Nanobody substitutions against a Chloroflexota glutaredoxin family protein

A leucine on one of the target's helices, ringed by nanobody side chains, is the landmark of this site. The target is a glutaredoxin family protein from Chloroflexota, possibly just one domain of it. All structures and binding effects here are computed, not measured, and could be mistaken.

Target: MAADPADEVEVVLYMGTDCHLCQIARHLLLALRRSIPFRLREVEIASDPDLERRYLLEVPVIEVDGEVAAQAPVKIEAVRAAVVRARLRRAALG

Starting nanobody: DVQLQESGGGLVQAGGSLRLSCAASGSTVPFDLQGWWRQAPGKEREFVARITKSGHTMLADSVKGRFTISIDSAENTLALQMNRLKPEDTAVYYCFAKSSSLYWGQGTQVTVSS

Predicted structure:
Amino acid sequence: MAADPADEVEVVLYMGTDCHLCQIARHLLLALRRSIPFRLREVEIASDPDLERRYLLEVPVIEVDGEVAAQAPVKIEAVRAAVVRARLRRAALG
Amino acid sequence: DVQLQESGGGLVQAGGSLRLSCAASGSTVPFDLQGWWRQAPGKEREFVARITKSGHTMLADSVKGRFTISIDSAENTLALQMNRLKPEDTAVYYCFAKSSSLYWGQGTQVTVSS
């Protein structure tokens, strides 16, 4: 049984150290995943100086299949819409 | 209404030291993140250093070992200690502070002569 290609949509959350808005975004994404499948990858930007410089002032940043879907303040409906579009795109390619 | 004001900039010879300070007014909550960026003439802004609310620091590779970022708890001010200054450190230095919003200072000129 092959996994549904649409379920392989990758959502990346870029997070900063001591970032309260990032924790809120994380909880919203975990809740969203209960209703619409996607893979979630959490990236702590302090782990890489290049990520720190790129995202330090912008976290939380949410990307869906490599495209920015939301930045602070995170609107969870914008993320949902981006995931739906990415799922449809992957299903069409399949 | 949060306002940030830098001080401590000036002219110094290579090898010298300066200490920048950043005072915040109007803040009702602690910032998550504070730090410094700089901009040399004709260049884009460059990250220098940041410190988080719990004291975790990060500095750009170009300044590690020479600069130290701290928060003065007695004065509740952000500081950047700059030692062994080089001509390439010449720039306008901007402090920033971030909570739910991002605030910037007006900038202070640091000039390092050879």
């Amino acid at each position: 049984m092959a996994a549904d290609p649409a379920d392989e949509v990758e959502v990346v959350l870029y997070m900063g150290t001591d970032c309260h808005l990032c924790q809120i975004a994380r909880h919203l994404l975990l809740a969203l995943r209960r209703s619409i499948p996607f893979r979630l990858r959490e990236v702590e930007i302090a782990s890489d100086p290049d990520l720190e410089r790129r995202y330090l002032l912008e976290v939380p940043v949410i990307e869906v299949d490599g495209e920015v879907a939301a930045q602070a303040p995170v609107k969870i409906e914008a993320v949902r819409a981006a995931v739906v579009r990415a799922r449809l795109r992957r299903a069409a390619l399949g | 209404d949060v306002q940030l004001q830098e001080s401590g900039g000036g002219l110094v010879q290579a090898g010298g030291s300066l200490r920048l300070s950043c005072a915040a007014s109007g803040s009702t909550v602690p910032f998550d993140l504070q730090g410094w960026w700089r901009q040399a003439p004709g260049k884009e802004r460059e990250f220098v250093a940041r410190i988080t609310k719990s004291g975790h620091t990060m500095l750009a590779d170009s300044v590690k070992g020479r600069f130290t970022i701290s928060i003065d708890s007695a004065e509740n001010t952000l500081a950047l200690q700059m030692n062994r200054l080089k001509p390439e450190d010449t720039a306008v230095y901007y402090c920033f502070a971030k909570s739910s919003s991002l605030y910037w200072g007006q900038g202070t000129q640091v000039t390092v002569s050879s």

Numbering runs sequentially along each chain, with no antibody scheme. Substitutions are always in the binder, and each candidate is compared with the baseline, the best design so far.

1. Q: Binder Leu33 in CDR1 rests on target Leu56, and Phe96 in CDR3 on target Leu57. With leucine 33 to glycine and phenylalanine 96 to leucine, would predicted binding get stronger?
A: No, it would weaken greatly, and no reliable pose emerges. Both substitutions remove hydrophobic bulk, which probably leaves the target's leucines poorly covered.

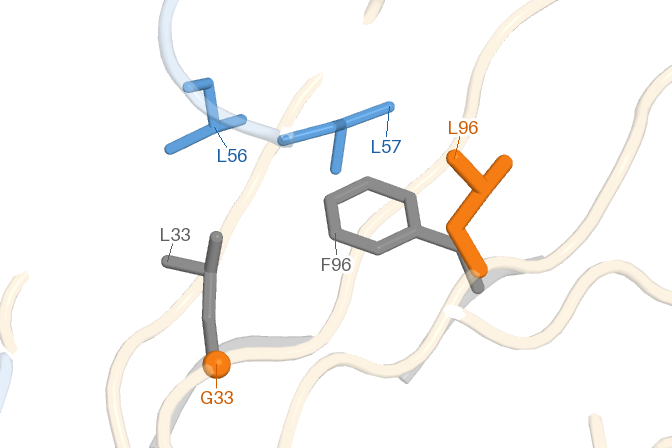
Leucine 33 to glycine and phenylalanine 96 to leucine near target Leu56 and Leu57, with old side chains gray, new ones orange and target residues blue. Each close-up shows one of several predicted models, with close polar atoms joined by dashes; some don't hold up in repeat predictions, and the text doesn't count them.

2. Q: In CDR2, Thr52 and Ser54 both hydrogen-bond to target Asp18, and Thr52 also lies against target Thr17. What happens to modelled binding with threonine 52 to valine and serine 54 to threonine?
A: It decreases sharply, leaving the placement uncertain. Valine lacks a hydroxyl to offer the aspartate, and threonine's extra methyl may crowd the loop; either could be responsible.

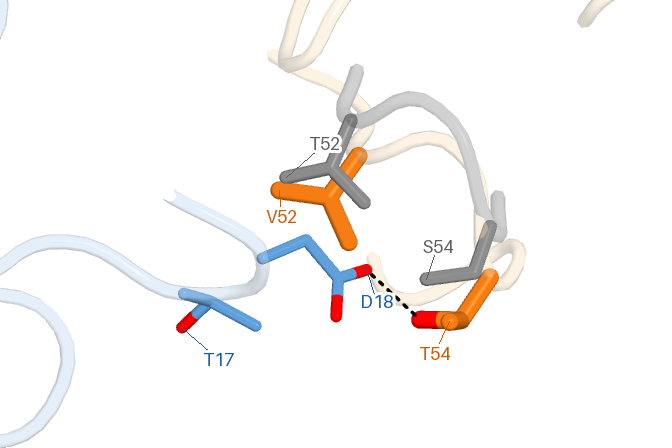
Threonine 52 to valine and serine 54 to threonine, with target Thr17 and Asp18.

3. Q: Lys98 in CDR3 lies along target Leu57 and hydrogen-bonds to the backbone of target Val59. Is predicted binding gained or reduced with lysine 98 to arginine?
A: Neither; it is about unchanged, and the baseline stays. Arginine gives up those contacts and bonds to the backbone of target Leu56, apparently an even trade.

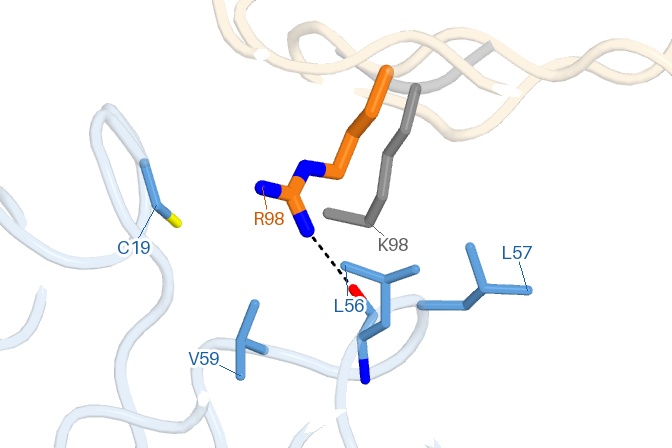
Lysine 98 to arginine, with target Leu56, Leu57 and Val59.

4. Q: Asp32 in CDR1 only grazes target Asp18, Cys19 and His20. How does aspartate 32 to serine affect the modelled bound state?
A: It is strongly destabilised, with no dependable pose. Such light contacts do not explain the loss, though the negative charge may matter near His20 or in shaping CDR1.

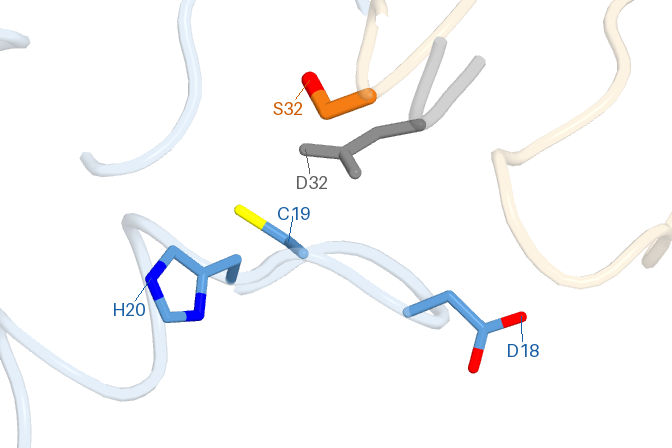
Aspartate 32 to serine, with target Asp18, Cys19 and His20.

5. Q: Asp32 skirts target residues 18 to 20, while Phe96 covers target Leu57. Do aspartate 32 to tyrosine and phenylalanine 96 to leucine make the predicted association less stable?
A: Yes, much less stable, and the binder cannot be placed with confidence. Losing the acid may be enough, so the cost of Leu96 remains unknown.

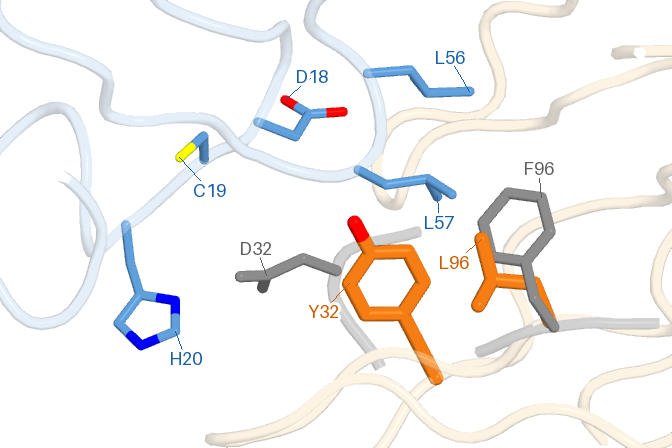
Aspartate 32 to tyrosine and phenylalanine 96 to leucine, overlaid on the earlier design's pose, with target Asp18, Cys19, His20, Leu56 and Leu57.

6. Q: Leu33 meets target Leu56, and Leu102 in CDR3 meets target Leu57. Claim: with leucine 33 to tyrosine and leucine 102 to phenylalanine, the candidate and baseline are predicted to bind about equally. True or false?
A: False; the candidate is expected to bind worse, and its pose is unresolved. One or both rings may be too bulky for the space around the target's leucines.

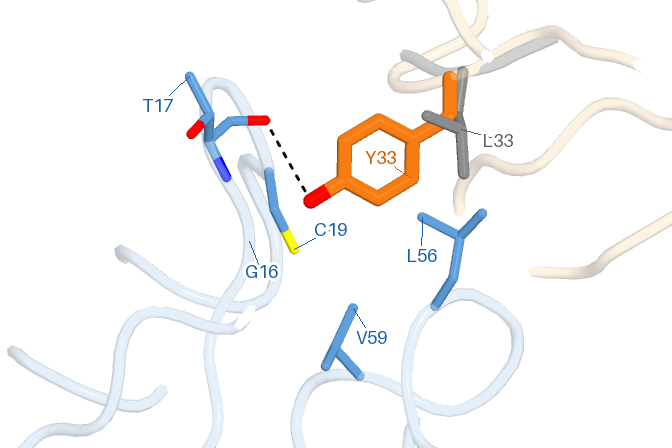
Leucine 33 to tyrosine, with target Thr17, Cys19, Leu56 and Val59.

7. Q: Leu33 sits against target Leu56. If the binder carried leucine 33 to glutamate alone, would predicted binding get stronger?
A: No, it would weaken drastically, with no convincing arrangement of the chains. Burying a carboxylate against a leucine probably costs hydration without supplying a polar partner.

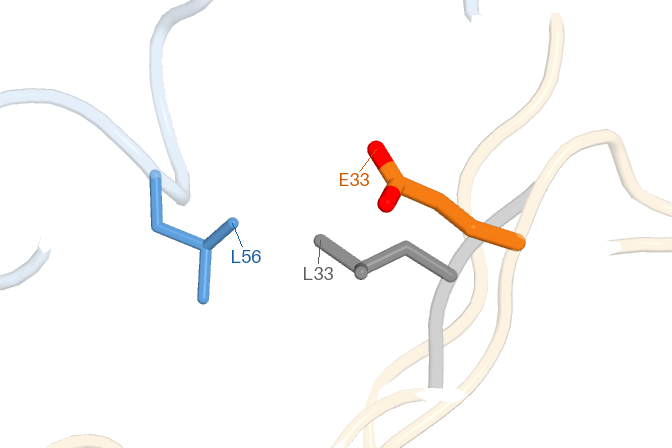
Leucine 33 to glutamate, with target Leu56.

8. Q: Asp32 brushes target Asp18, Cys19 and His20, and Lys53 in CDR2 brushes target Asp18. What happens to computed binding with aspartate 32 to glutamate and lysine 53 to valine?
A: It stays roughly put, so neither substitution is kept. Glu32 lies against His20 and hydrogen-bonds to its backbone, while Val53 hardly reaches Asp18. Retaining an acid may be why position 32 tolerates this substitution.

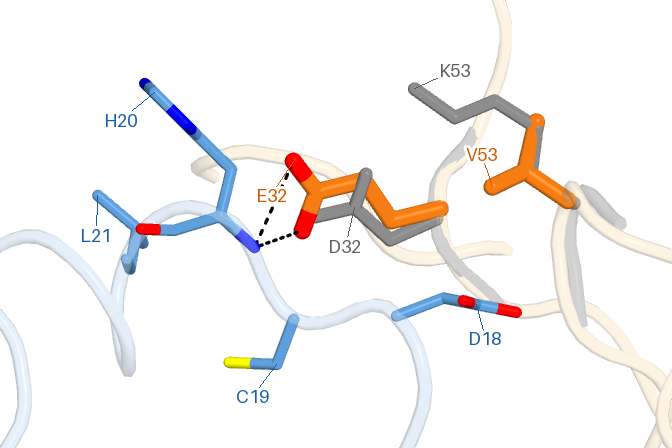
Aspartate 32 to glutamate and lysine 53 to valine, with target Asp18, Cys19, His20 and Leu21.

9. Q: Ser100 in CDR3 makes glancing contact with target Leu21. Is predicted binding gained or reduced with serine 100 to aspartate?
A: Gained, and this candidate becomes the baseline. Asp100 hydrogen-bonds to target His20, and binder Asp32 now settles against that histidine too. A carboxylate readily accepts a hydrogen bond from an imidazole ring, which likely explains the gain.

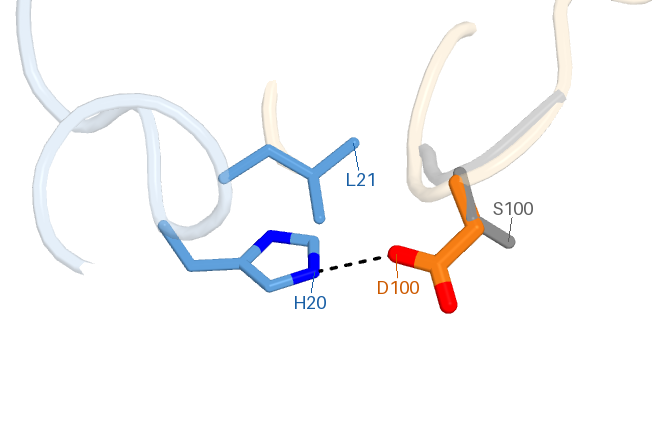
Serine 100 to aspartate, with target His20 and Leu21.

10. Q: Arg50 in CDR2 forms a salt bridge with target Glu52 and leans on target Leu56; Ser54 bonds to target Asp18. How do arginine 50 to histidine and serine 54 to arginine affect the modelled bound state?
A: It is severely destabilised, and no trustworthy pose remains. Histidine is shorter and mostly neutral, so the salt bridge probably goes, while arginine may not fit where serine does.

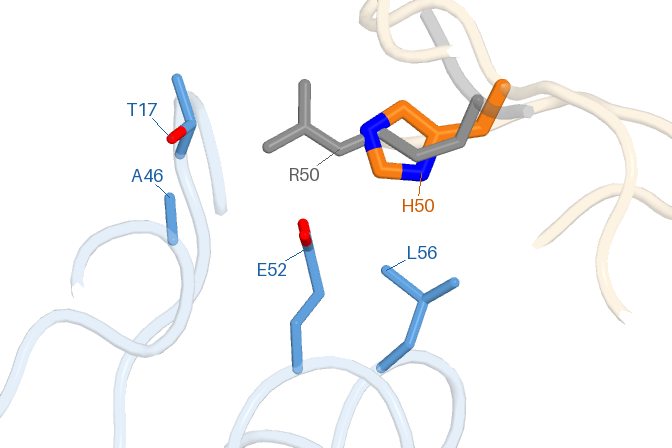
Arginine 50 to histidine, with target Glu52 and Leu56.

11. Q: Arg50 engages target Glu52 and Leu56, and Lys98 engages target Leu57 and the Val59 backbone. Do arginine 50 to phenylalanine and lysine 98 to threonine make the predicted association less stable?
A: Yes, far less stable, with the docking left in doubt. Phenylalanine cannot pair with glutamate, and threonine is probably too short to reach the backbone. Their separate costs are unknown.

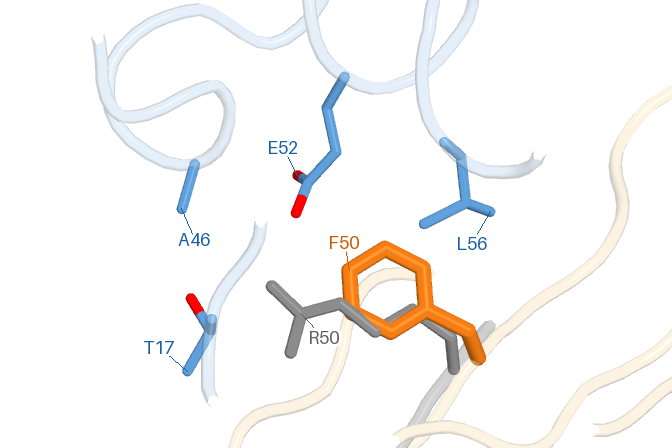
Arginine 50 to phenylalanine, with target Glu52 and Leu56.

12. Q: His56 in CDR2 rests on target Thr17. Claim: the histidine 56 to lysine candidate and the baseline are predicted to bind about equally. True or false?
A: True, about equally, and histidine stays. Lysine scarcely meets Thr17, which suggests that this contact contributes little.

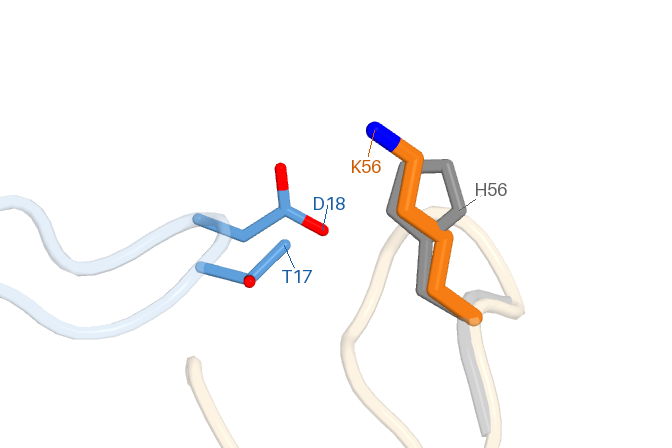
Histidine 56 to lysine, with target Thr17 and Asp18.

13. Q: Asp32 now hydrogen-bonds to the ring and backbone of target His20, and Lys98 still contacts target Leu57 and Val59. With aspartate 32 to asparagine and lysine 98 to proline, would predicted binding get stronger?
A: No, it would be much weaker, with no settled pose. Asparagine keeps the shape but drops the charge, while proline cannot donate a hydrogen bond and may distort CDR3. Either could account for the loss.

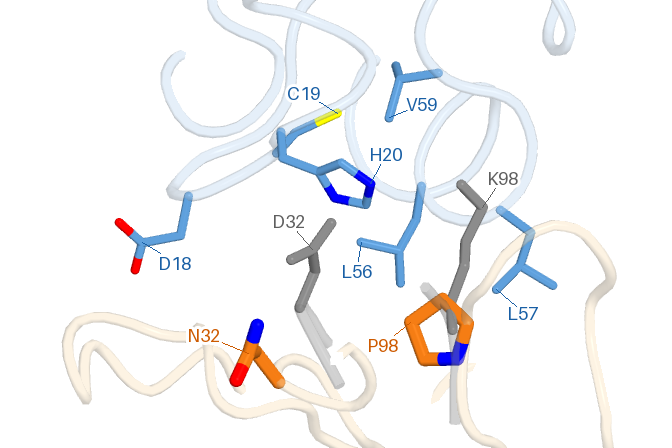
Aspartate 32 to asparagine and lysine 98 to proline, overlaid on the earlier design's pose, with target His20, Leu57 and Val59.

14. Q: Ser54 bonds to target Asp18 through both backbone and side chain, and Leu102 touches target Leu57. What happens to modelled binding with serine 54 to glutamate and leucine 102 to valine?
A: It decreases. Val102 still touches Leu57, but Glu54 lies against Asp18 without hydrogen bonds. Binder His56 gains a bond to Asp18, while Asp100 loses its bond to target His20 and Asp32 loses its bond to that residue's backbone. Repulsion between Glu54 and Asp18 is a plausible cause, though the substitution is not tested alone.

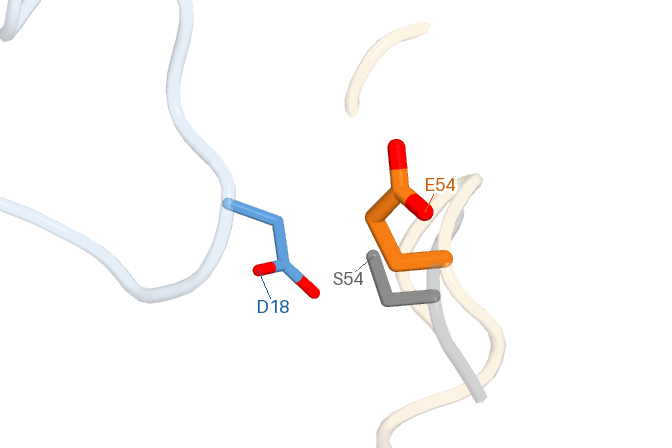
Serine 54 to glutamate, with target Asp18.

15. Q: Leu33 presses on target Leu56, while Thr57 in CDR2 has no consistent target contact. Is predicted binding gained or reduced with leucine 33 to valine and threonine 57 to isoleucine?
A: Gained by a large margin, and both substitutions join Asp100 in the new baseline. Val33 keeps the Leu56 contact, and Ile57 has no steady partner either. Binder Asp32, Lys53 and Phe96 now nestle against target Cys19, Asp18 and Leu56, respectively. A smaller hydrophobic side chain may let the surfaces close together, but Ile57 could also help indirectly.

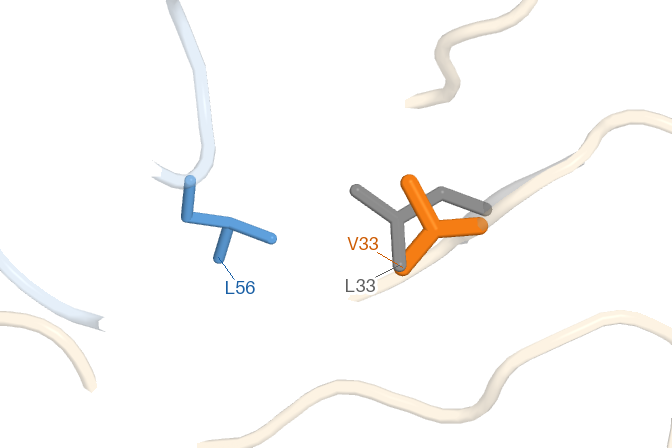
Leucine 33 to valine, with target Leu56.

16. Q: Phe96 now spans target Leu56 and Leu57, and Ser99 in CDR3 skims target His20 and Leu21. How do phenylalanine 96 to glutamine and serine 99 to leucine affect the modelled bound state?
A: It is heavily destabilised, with no credible pose, and the baseline stands. Polar glutamine is probably a poor cover for the leucines, and Leu99 may crowd His20.

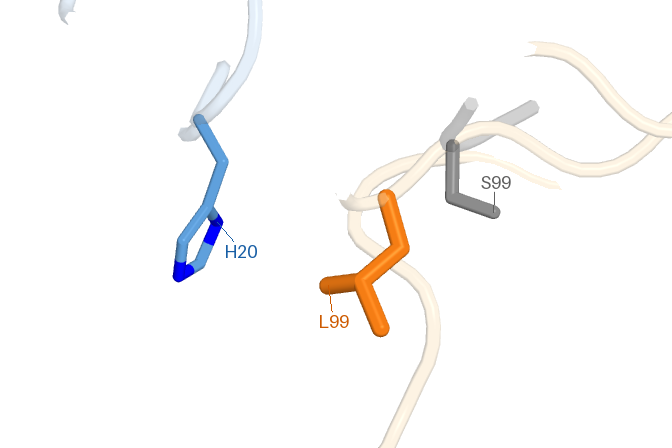
Serine 99 to leucine, with target His20.

The best design is candidate 15, carrying leucine 33 to valine, threonine 57 to isoleucine and serine 100 to aspartate. It is predicted to bind far better than the starting nanobody, with moderate confidence in the modelled interface.

Final sequence: DVQLQESGGGLVQAGGSLRLSCAASGSTVPFDVQGWWRQAPGKEREFVARITKSGHIMLADSVKGRFTISIDSAENTLALQMNRLKPEDTAVYYCFAKSDSLYWGQGTQVTVSS

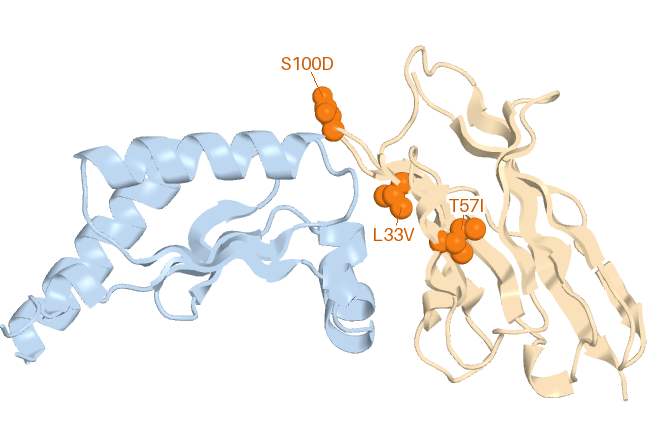
The whole final complex, with the target pale blue, the binder pale orange and side chains that differ from the start as orange spheres.

The predictions favor a snug hydrophobic cover for target Leu56 and Leu57, supplied by binder Val33, Phe96 and Leu102 with the unvaried framework residues Trp37, Phe47 and Trp104. Position 33 appears to suit a compact aliphatic side chain. Glutamate there is costly, and candidates with glycine or tyrosine there, or without Phe96, also fare poorly, although each carries a second substitution.

Around that patch, the predictions favor acids at binder positions 32 and 100 facing target His20, and lysine or arginine at 98 reaching the target backbone. They also support keeping the small hydroxyl side chains of binder Thr52 and Ser54 at target Asp18, and binder Arg50 at target Glu52, though this evidence comes only from paired substitutions. Binder positions 53 and 56 seem more forgiving. The changes to avoid, on these predictions, are removing the acid at 32, placing an acid at 54 opposite Asp18, and putting polar groups or extra bulk against the target's leucines.